Researcher: The target is a metal-dependent transcriptional regulator from a Nitrososphaeria archaeon, possibly just one domain of it. The site is a largely hydrophobic surface formed by helices and adjoining loops, and the binder is an 86-residue minibinder.

Target sequence: MPNFTESKYLMMLMRNLEDGVPIKTSLISRKIGVKPPSVAEMMDRLEAHGLVRRIKWRETKLTSKGTKIAKRLLHNHRILEIYFVTFLNIDKDLACREASKIDLYVGQEIINSMCRALNHPCKCPHGKEVYHESCV

Starting binder: MPLLEEMLREIEEEKEKAIREVVRKHEKKGRSAVEKLVERVENAFEVLAEMIKSIDERGMSPEELRRIKEFLLKHLIKPVEKLASQ

Predicted starting complex, target first:
């Protein structure tokens, strides 16, 4: 399983894929707030684990394994967002920020229970897909 | 005494307070409507307790766990205040 930092990178890479945004070191560096050498080191680590691969011109892509994990991580995050908005009446932007603090710590069994209570929602409050491959 | 047990006790106390407030502020809306509001509060607090247990099991530091509990409890009051003001 990816650690906390690796998981945040995978989620960001998947969000870029969803938006059709190329995954380049400079963009990652700006979005995460770390320097390019740190991004390069992390990409090397993710590649060593088979989660990403390098392609031309410093572009990096998720592998099939990396995509599967990233979709699970985003499912868990987006279920928390929907739960906070639906049951706690939290503003959707605040829900996103607070879900980001705990999404990697909430157990999968609890996330799956929330998903069932929400009737397996198709979209999060910001209109992004909820991936249900890890559900059930 | 384990910090988790204390947090869960505090969550239960806050739930009971929230239920009493919902009942008091909405008694005019009819029994069925009040019961639905109470169930909504109960479900939210149950999920909070289960999330705190799950996060504790996965090894988040006690200080961070307490901060998350306080945040979630603070925002559980919003549904009560909204229900109470209607």
């Amino acid at each position: 399983m990816p650690n906390f930092t690796e998981s945040k990178y995978l989620m960001m890479l998947m969000r870029n894929l969803e938006d059709g945004v190329p995954i380049k070191t400079s963009l990652i560096s700006r979005k995460i707030g770390v320097k390019p050498p740190s991004v390069a080191e992390m990409m090397d680590r993710l590649e060593a684990h088979g989660l990403v691969r390098r392609i031309k011109w410093r572009e990096t892509k998720l592998t099939s394994k990396g995509t599967k994990i990233a979709k699970r991580l985003l499912h868990n995050h987006r279920i928390l967002e929907i739960y906070f908005v639906t049951f706690l009446n939290i503003d959707k932007d605040l829900a996103c920020r607070e879900a980001s603090k705990i999404d990697l710590y909430v157990g999968q069994e609890i996330i799956n229970s929330m998903c069932r209570a929400l009737n397996h929602p198709c979209k999060c409050p910001h209109g992004k897909e909820v991936y249900h491959e890890s559900c059930v | 005494m384990p910090l988790l047990e204390e947090m869960l006790r505090e969550i239960e106390e806050e739930k009971e307070k929230a239920i009493r407030e919902v009942v008091r502020k909405h008694e005019k809306k009819g029994r069925s409507a009040v019961e639905k509001l109470v169930e909504r509060v109960e479900n939210a607090f149950e999920v909070l307790a289960e999330m705190i247990k799950s996060i504790d099991e996965r090894g988040m530091s006690p200080e961070e766990l307490r901060r998350i509990k306080e945040f979630l409890l603070k925002h559980l009051i919003k549904p009560v205040e909204k229900l109470a003001s209607q």

How do they fit together?

Modeller: Every structure and outcome here is predicted, and none comes from measurement. On binder helix 2, V47 rests against target Y83 and M114, M51 against target M114, and I55 against target I102, Y105 and V106. Binder S54 and R58 hydrogen-bond to the target backbone, and M60, in the next loop, touches target Y105. Binder helix 3 covers target F84, L88, I90, E98 and I102.

Researcher: Call the best design so far the incumbent. Is its F71Y mutant predicted to bind more strongly?

Modeller: No, it is predicted to bind more weakly. F71, on binder helix 3, lies against target I90 and E98, and the mutant has no reliable placement. The added hydroxyl may be awkward to accommodate there.

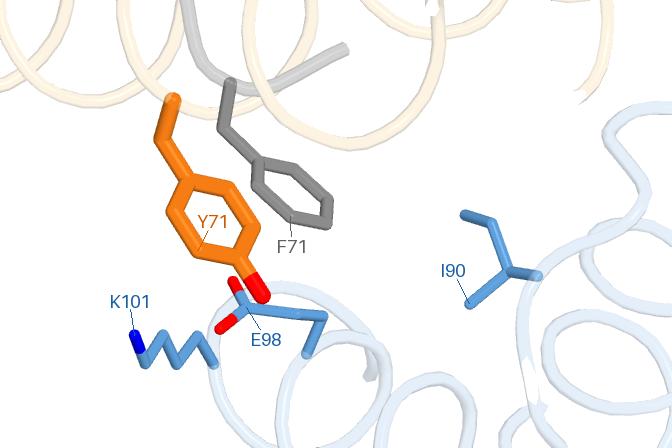
F71Y overlaid on the earlier pose, with the old side chain gray, the new one orange, and target I90, E98 and K101 blue. Only one of the repeated predictions is pictured each time, with dashes for its possible hydrogen bonds; the text counts only contacts that most of the models share.

Researcher: What does R58W do to binding?

Modeller: It greatly weakens predicted binding. The arginine on helix 2 hydrogen-bonds to the backbone of target L104 and Y105 and leans on Y105. With tryptophan, no convincing complex emerges. A bulky, rigid ring probably cannot replace a flexible, charged chain.

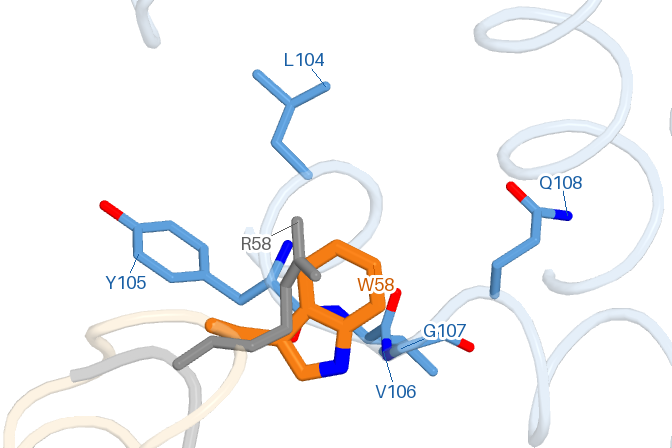
R58W overlaid on the earlier pose, near target L104 through Q108.

Researcher: Does R40Y+I55Q bind more tightly or more loosely than the incumbent?

Modeller: Far more loosely, in the prediction, and its placement is uncertain. On binder helix 2, R40 has no steady target contact, while I55 sits among target I102, Y105 and V106. Burying a polar amide there is the likelier cost, though the mutations are not separated.

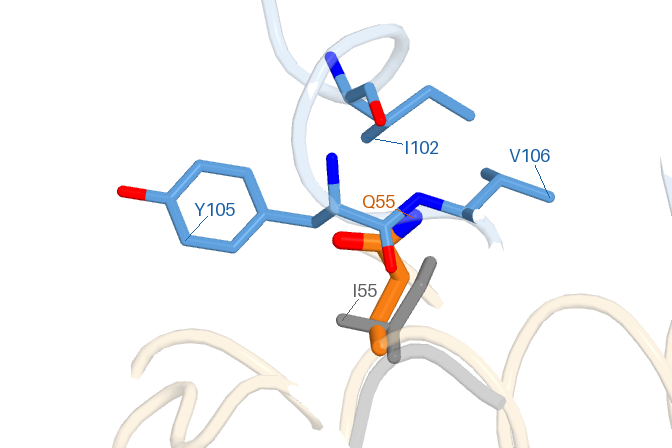
I55Q overlaid on the earlier pose, with target I102, Y105 and V106.

Researcher: How would you tag R58L: better, worse or tie?

Modeller: Worse, by a large predicted margin, with no dependable binding arrangement. Leucine's side chain cannot make arginine's hydrogen bonds to the target backbone. Together with tryptophan, it suggests that hydrophobic contact with target Y105 is not enough at this position.

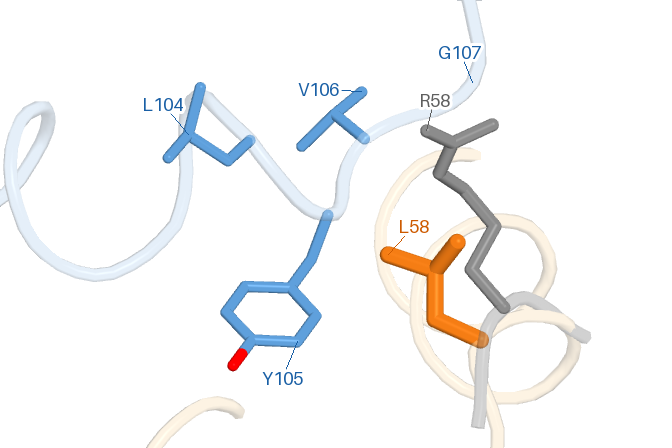
R58L overlaid on the earlier pose, near target L104 through G107.

Researcher: I55M and the incumbent bind about equally. True or false?

Modeller: False; it is predicted to bind far better and becomes the incumbent. Methionine touches the same target I102, Y105 and V106, but its unbranched, flexible chain may settle among them more comfortably. Elsewhere on helix 2, binder E50 now reaches target I110 and binder M51 reaches target F84, which suggests a better seated helix.

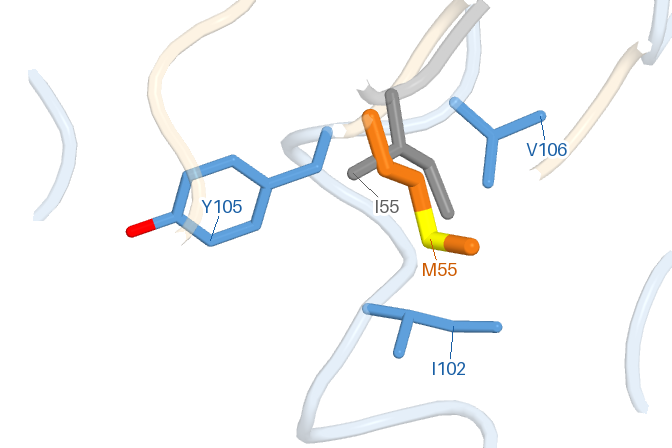
I55M among target I102, Y105 and V106.

Researcher: Is R58K predicted to bind more strongly?

Modeller: No, predicted binding is comparable, so arginine stays. In this incumbent it lies against target Y105 and G107, while lysine keeps only Y105. A long, positively charged chain may be what the position needs.

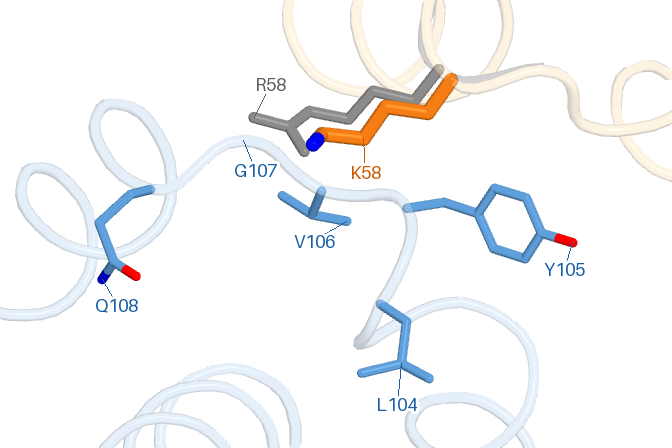
R58K beside target L104 through Q108.

Researcher: What does M51I+L72F do to binding?

Modeller: It sharply weakens modelled binding. On helix 2, binder residue 51 keeps target M114 but trades F84 for V106. On helix 3, the new phenylalanine keeps target F84 and adds L88, while binder M55 loses target V106. The changed shapes may disturb the central packing, but neither mutation can be blamed alone.

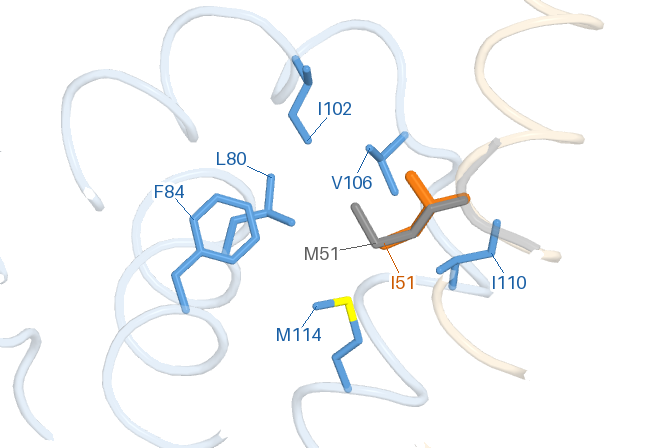
M51I with target residues including F84, V106 and M114.

Researcher: Does S54N+M60E bind more tightly or more loosely?

Modeller: Much more loosely, as computed, and without a trustworthy placement. Binder S54 hydrogen-bonds to the backbone of target Y105 and G107, and binder M60 covers target I102 and Y105 from its loop. Asparagine may be too long for those bonds, and glutamate brings charge to a greasy patch. Either could be responsible.

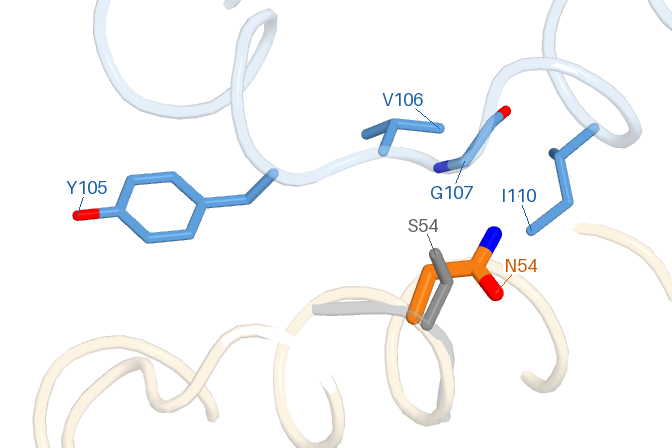
S54N overlaid on the earlier pose, with target Y105, V106, G107 and I110.

Researcher: Better, worse or tie for A44H?

Modeller: Better in the prediction, so it joins I55M in the incumbent. The alanine on helix 2 only grazes target Y83. Histidine hydrogen-bonds to that tyrosine and lies against both it and target F87, so a polar ring plausibly extends the interface. Binder M51 also gains target V106, and binder Q86 hydrogen-bonds to the backbone of target T86.

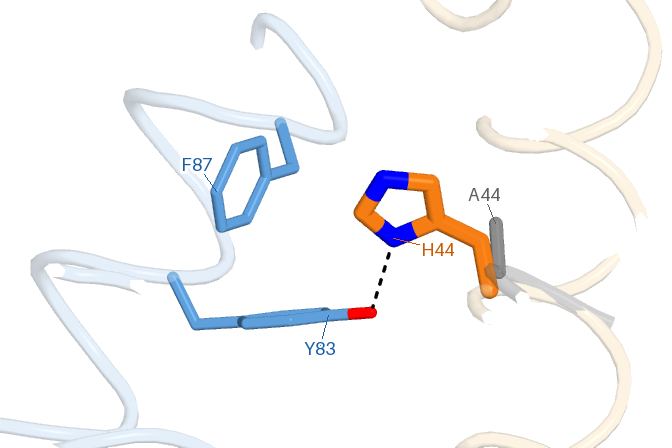
A44H beside target Y83 and F87.

Researcher: I68L+L76F binds about as well as the incumbent. True or false?

Modeller: False; it is predicted to bind far worse. Both helix 3 positions keep their partners, 68 with target I102 and 76 with target L88, though binder Q86 loses its hydrogen bond. These contacts do little to explain so large a drop.

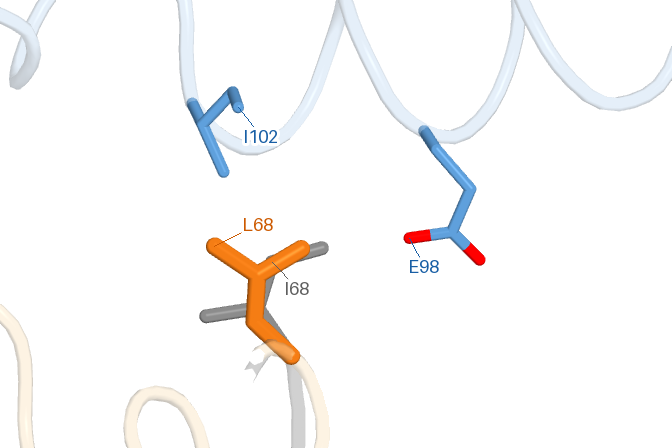
I68L near target E98 and I102.

Researcher: Is F71Y+H75I predicted to bind more strongly?

Modeller: No, it is expected to bind far more weakly. On helix 3, the tyrosine keeps target L94 and E98 but loses I90, while the isoleucine keeps target I90 and adds L88. Binder M51 loses target F84, and binder L83 loses target F87. F71Y is unfavorable alone in the starting design, so it probably contributes.

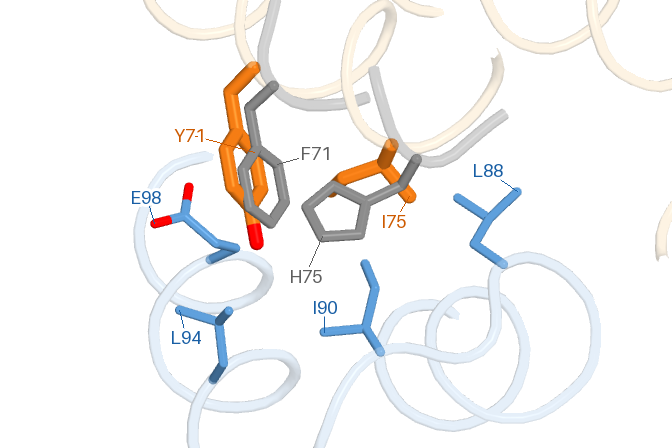
F71Y+H75I with target L88, I90, L94 and E98.

Researcher: What does S54D+F71N do to binding?

Modeller: It severely weakens predicted binding, leaving no credible docked arrangement. Aspartate puts a charge where the binder's serine bonds to the target backbone, and it cannot donate a hydrogen bond as a hydroxyl does. Asparagine replaces the ring against target I90, L94 and E98 with a polar group. Both may hurt.

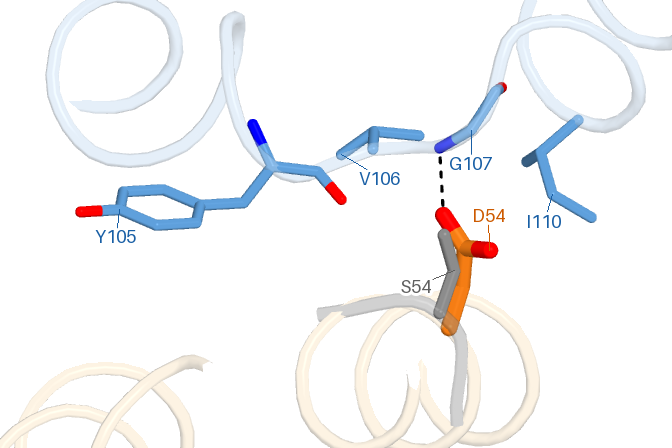
S54D near target Y105, V106, G107 and I110.

Researcher: Does M55L+L83M bind more tightly or more loosely?

Modeller: Far more loosely, by prediction. Leucine at 55 keeps methionine's target partners, while binder residue 83, on helix 3, loses target F87. Binder P79 gains target L88, but binder H44 loses its packing against target Y83, binder M51 loses target F84, and binder Q86 loses its hydrogen bond. Leucine may seat helix 2 poorly, as isoleucine seems to, though its effect is not isolated.

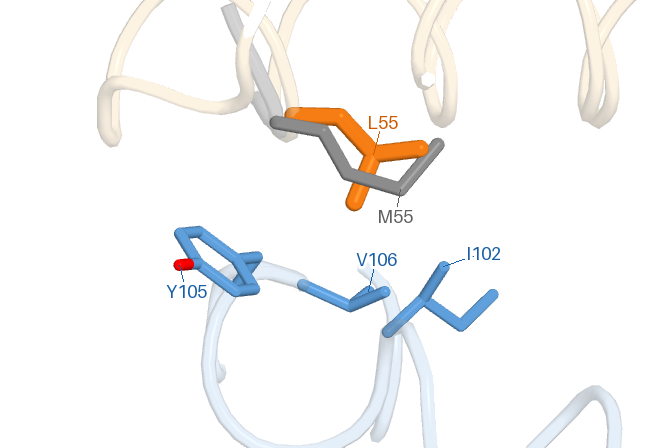
M55L among target I102, Y105 and V106.

Researcher: Which tag fits V47I: better, worse or tie?

Modeller: A predicted tie, so valine stays. Either residue on helix 2 meets target Y83 and M114, and the extra carbon seems to add nothing. Binder Q86 loses its hydrogen bond here too, which suggests that bond matters little.

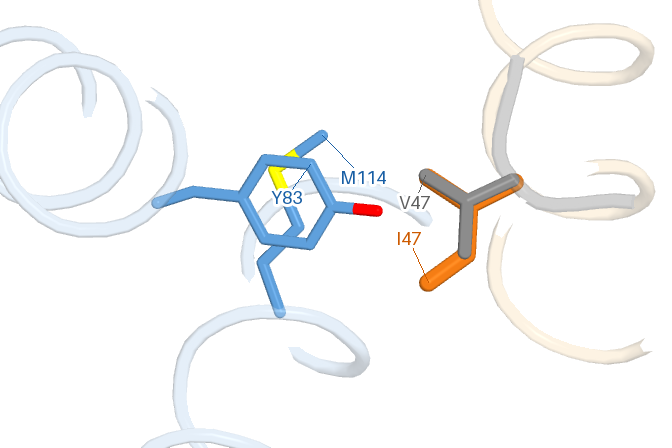
V47I beside target Y83 and M114.

Researcher: E50Q and the incumbent bind about equally. True or false?

Modeller: True, as modelled, and the incumbent stands. Both side chains reach from helix 2 to target I110, so the contact probably depends on their shared carbon chain more than on charge.

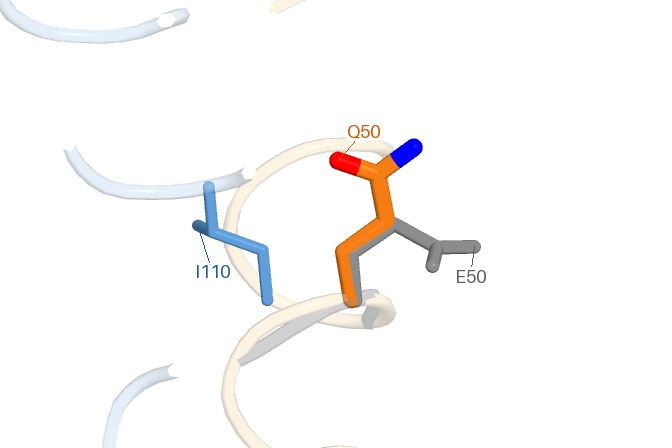
E50Q next to target I110.

Researcher: Is E6R+P79A predicted to bind more strongly?

Modeller: Yes, predicted binding is stronger, and both mutations are carried forward. Binder position 6, on helix 1, has no steady target contact either way. On helix 3, proline only brushes target L88, whereas alanine settles against it, although binder L83 and Q86 lose their contacts. Removing proline may let the helix form more regularly, but E6R could also contribute.

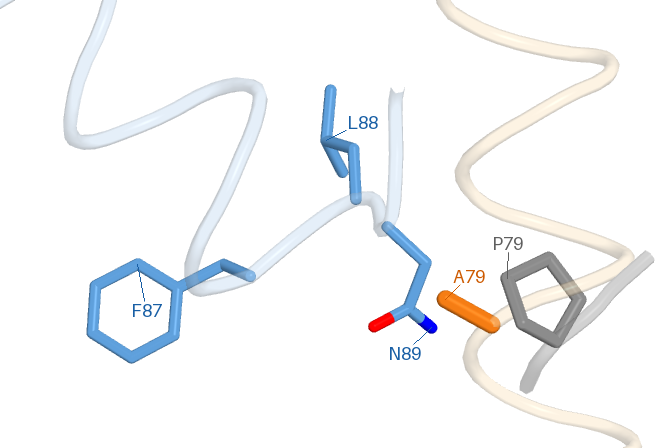
P79A near target F87, L88 and N89.

Researcher: What does H44Y+G59R do to binding?

Modeller: Nothing notable; predicted binding holds steady and neither is kept. Tyrosine at 44 retains target F87 but gives up the hydrogen bond and packing with target Y83. Binder loop position 59 only skims target Y105 before and after. Having a ring at 44 may matter more than that hydrogen bond.

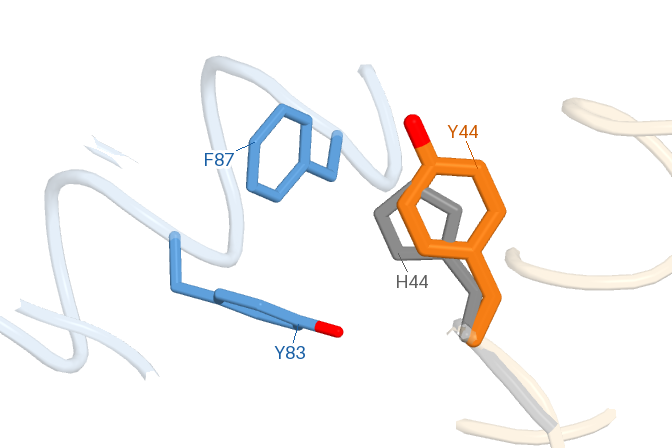
H44Y beside target Y83 and F87.

Researcher: Does E50L+A79I bind more tightly or more loosely?

Modeller: Neither; it is expected to bind about as well, so the incumbent stays. Binder position 50 still meets target I110 and 79 still meets target L88, while binder V47 loses target M114. Position 79 apparently need not be small.

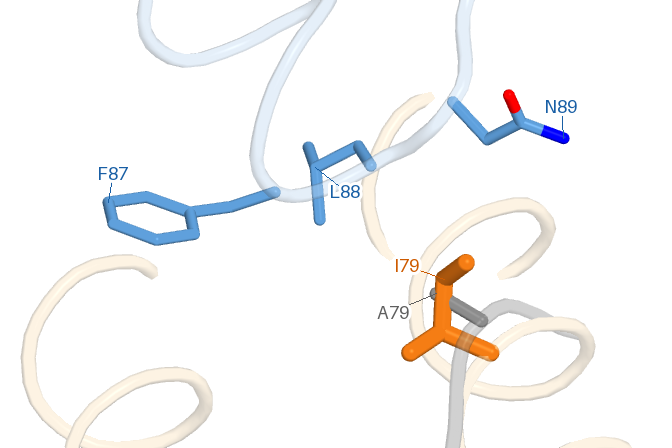
A79I near target F87, L88 and N89.

Researcher: Better, worse or tie for E50D+F71V?

Modeller: A computed tie, and neither is adopted. Aspartate keeps target I110, while valine keeps target E98 but loses I90 and L94. Binder I68 gains target E98, and binder V47 loses target M114. Set beside the tyrosine and asparagine mutants, this hints that being nonpolar matters more at 71 than being aromatic.

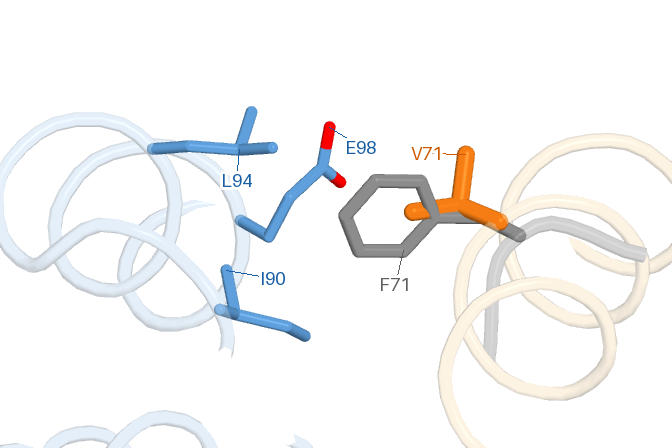
F71V with target I90, L94 and E98.

Researcher: Which design is best overall?

Modeller: The one carrying E6R+A44H+I55M+P79A. It is predicted to bind far better than the start, with a confidently modelled interface.

Final binder: MPLLERMLREIEEEKEKAIREVVRKHEKKGRSAVEKLVERVENHFEVLAEMIKSMDERGMSPEELRRIKEFLLKHLIKAVEKLASQ

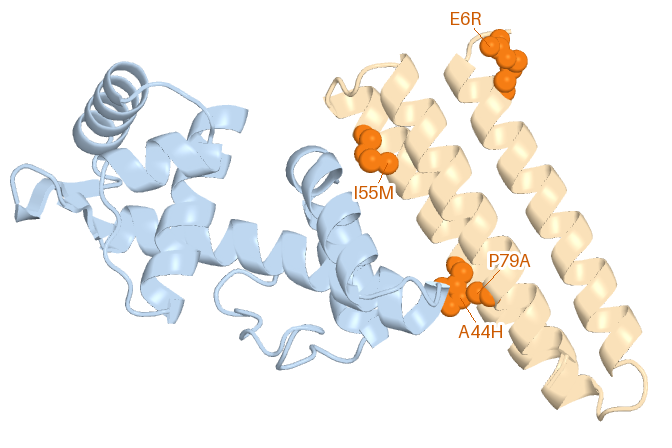
The final complex, with the target pale blue, the binder pale orange, and side chains that differ from the start as orange spheres.

Researcher: What does this target want from a binder?

Modeller: The predictions favor a closely fitted hydrophobic center, most clearly methionine at binder 55 against target I102, Y105 and V106. Binder V47, M51, M60, I68, L72 and L76 supply the surrounding packing. At the edges they favor a ring at 44 beside target Y83 and F87, serine at 54 against the target backbone, and arginine or lysine at 58. Helix 3 seems best served by a nonpolar residue at 71 and, less certainly, alanine or isoleucine at 79. Position 50 tolerates varied chemistry.

They disfavor hydrophobic replacements at binder 58 and tyrosine at 71. On the evidence of paired mutations only, they also argue against glutamine or leucine at 55, asparagine or aspartate at 54, negative charge at 60, and phenylalanine in place of the leucines at 72 and 76.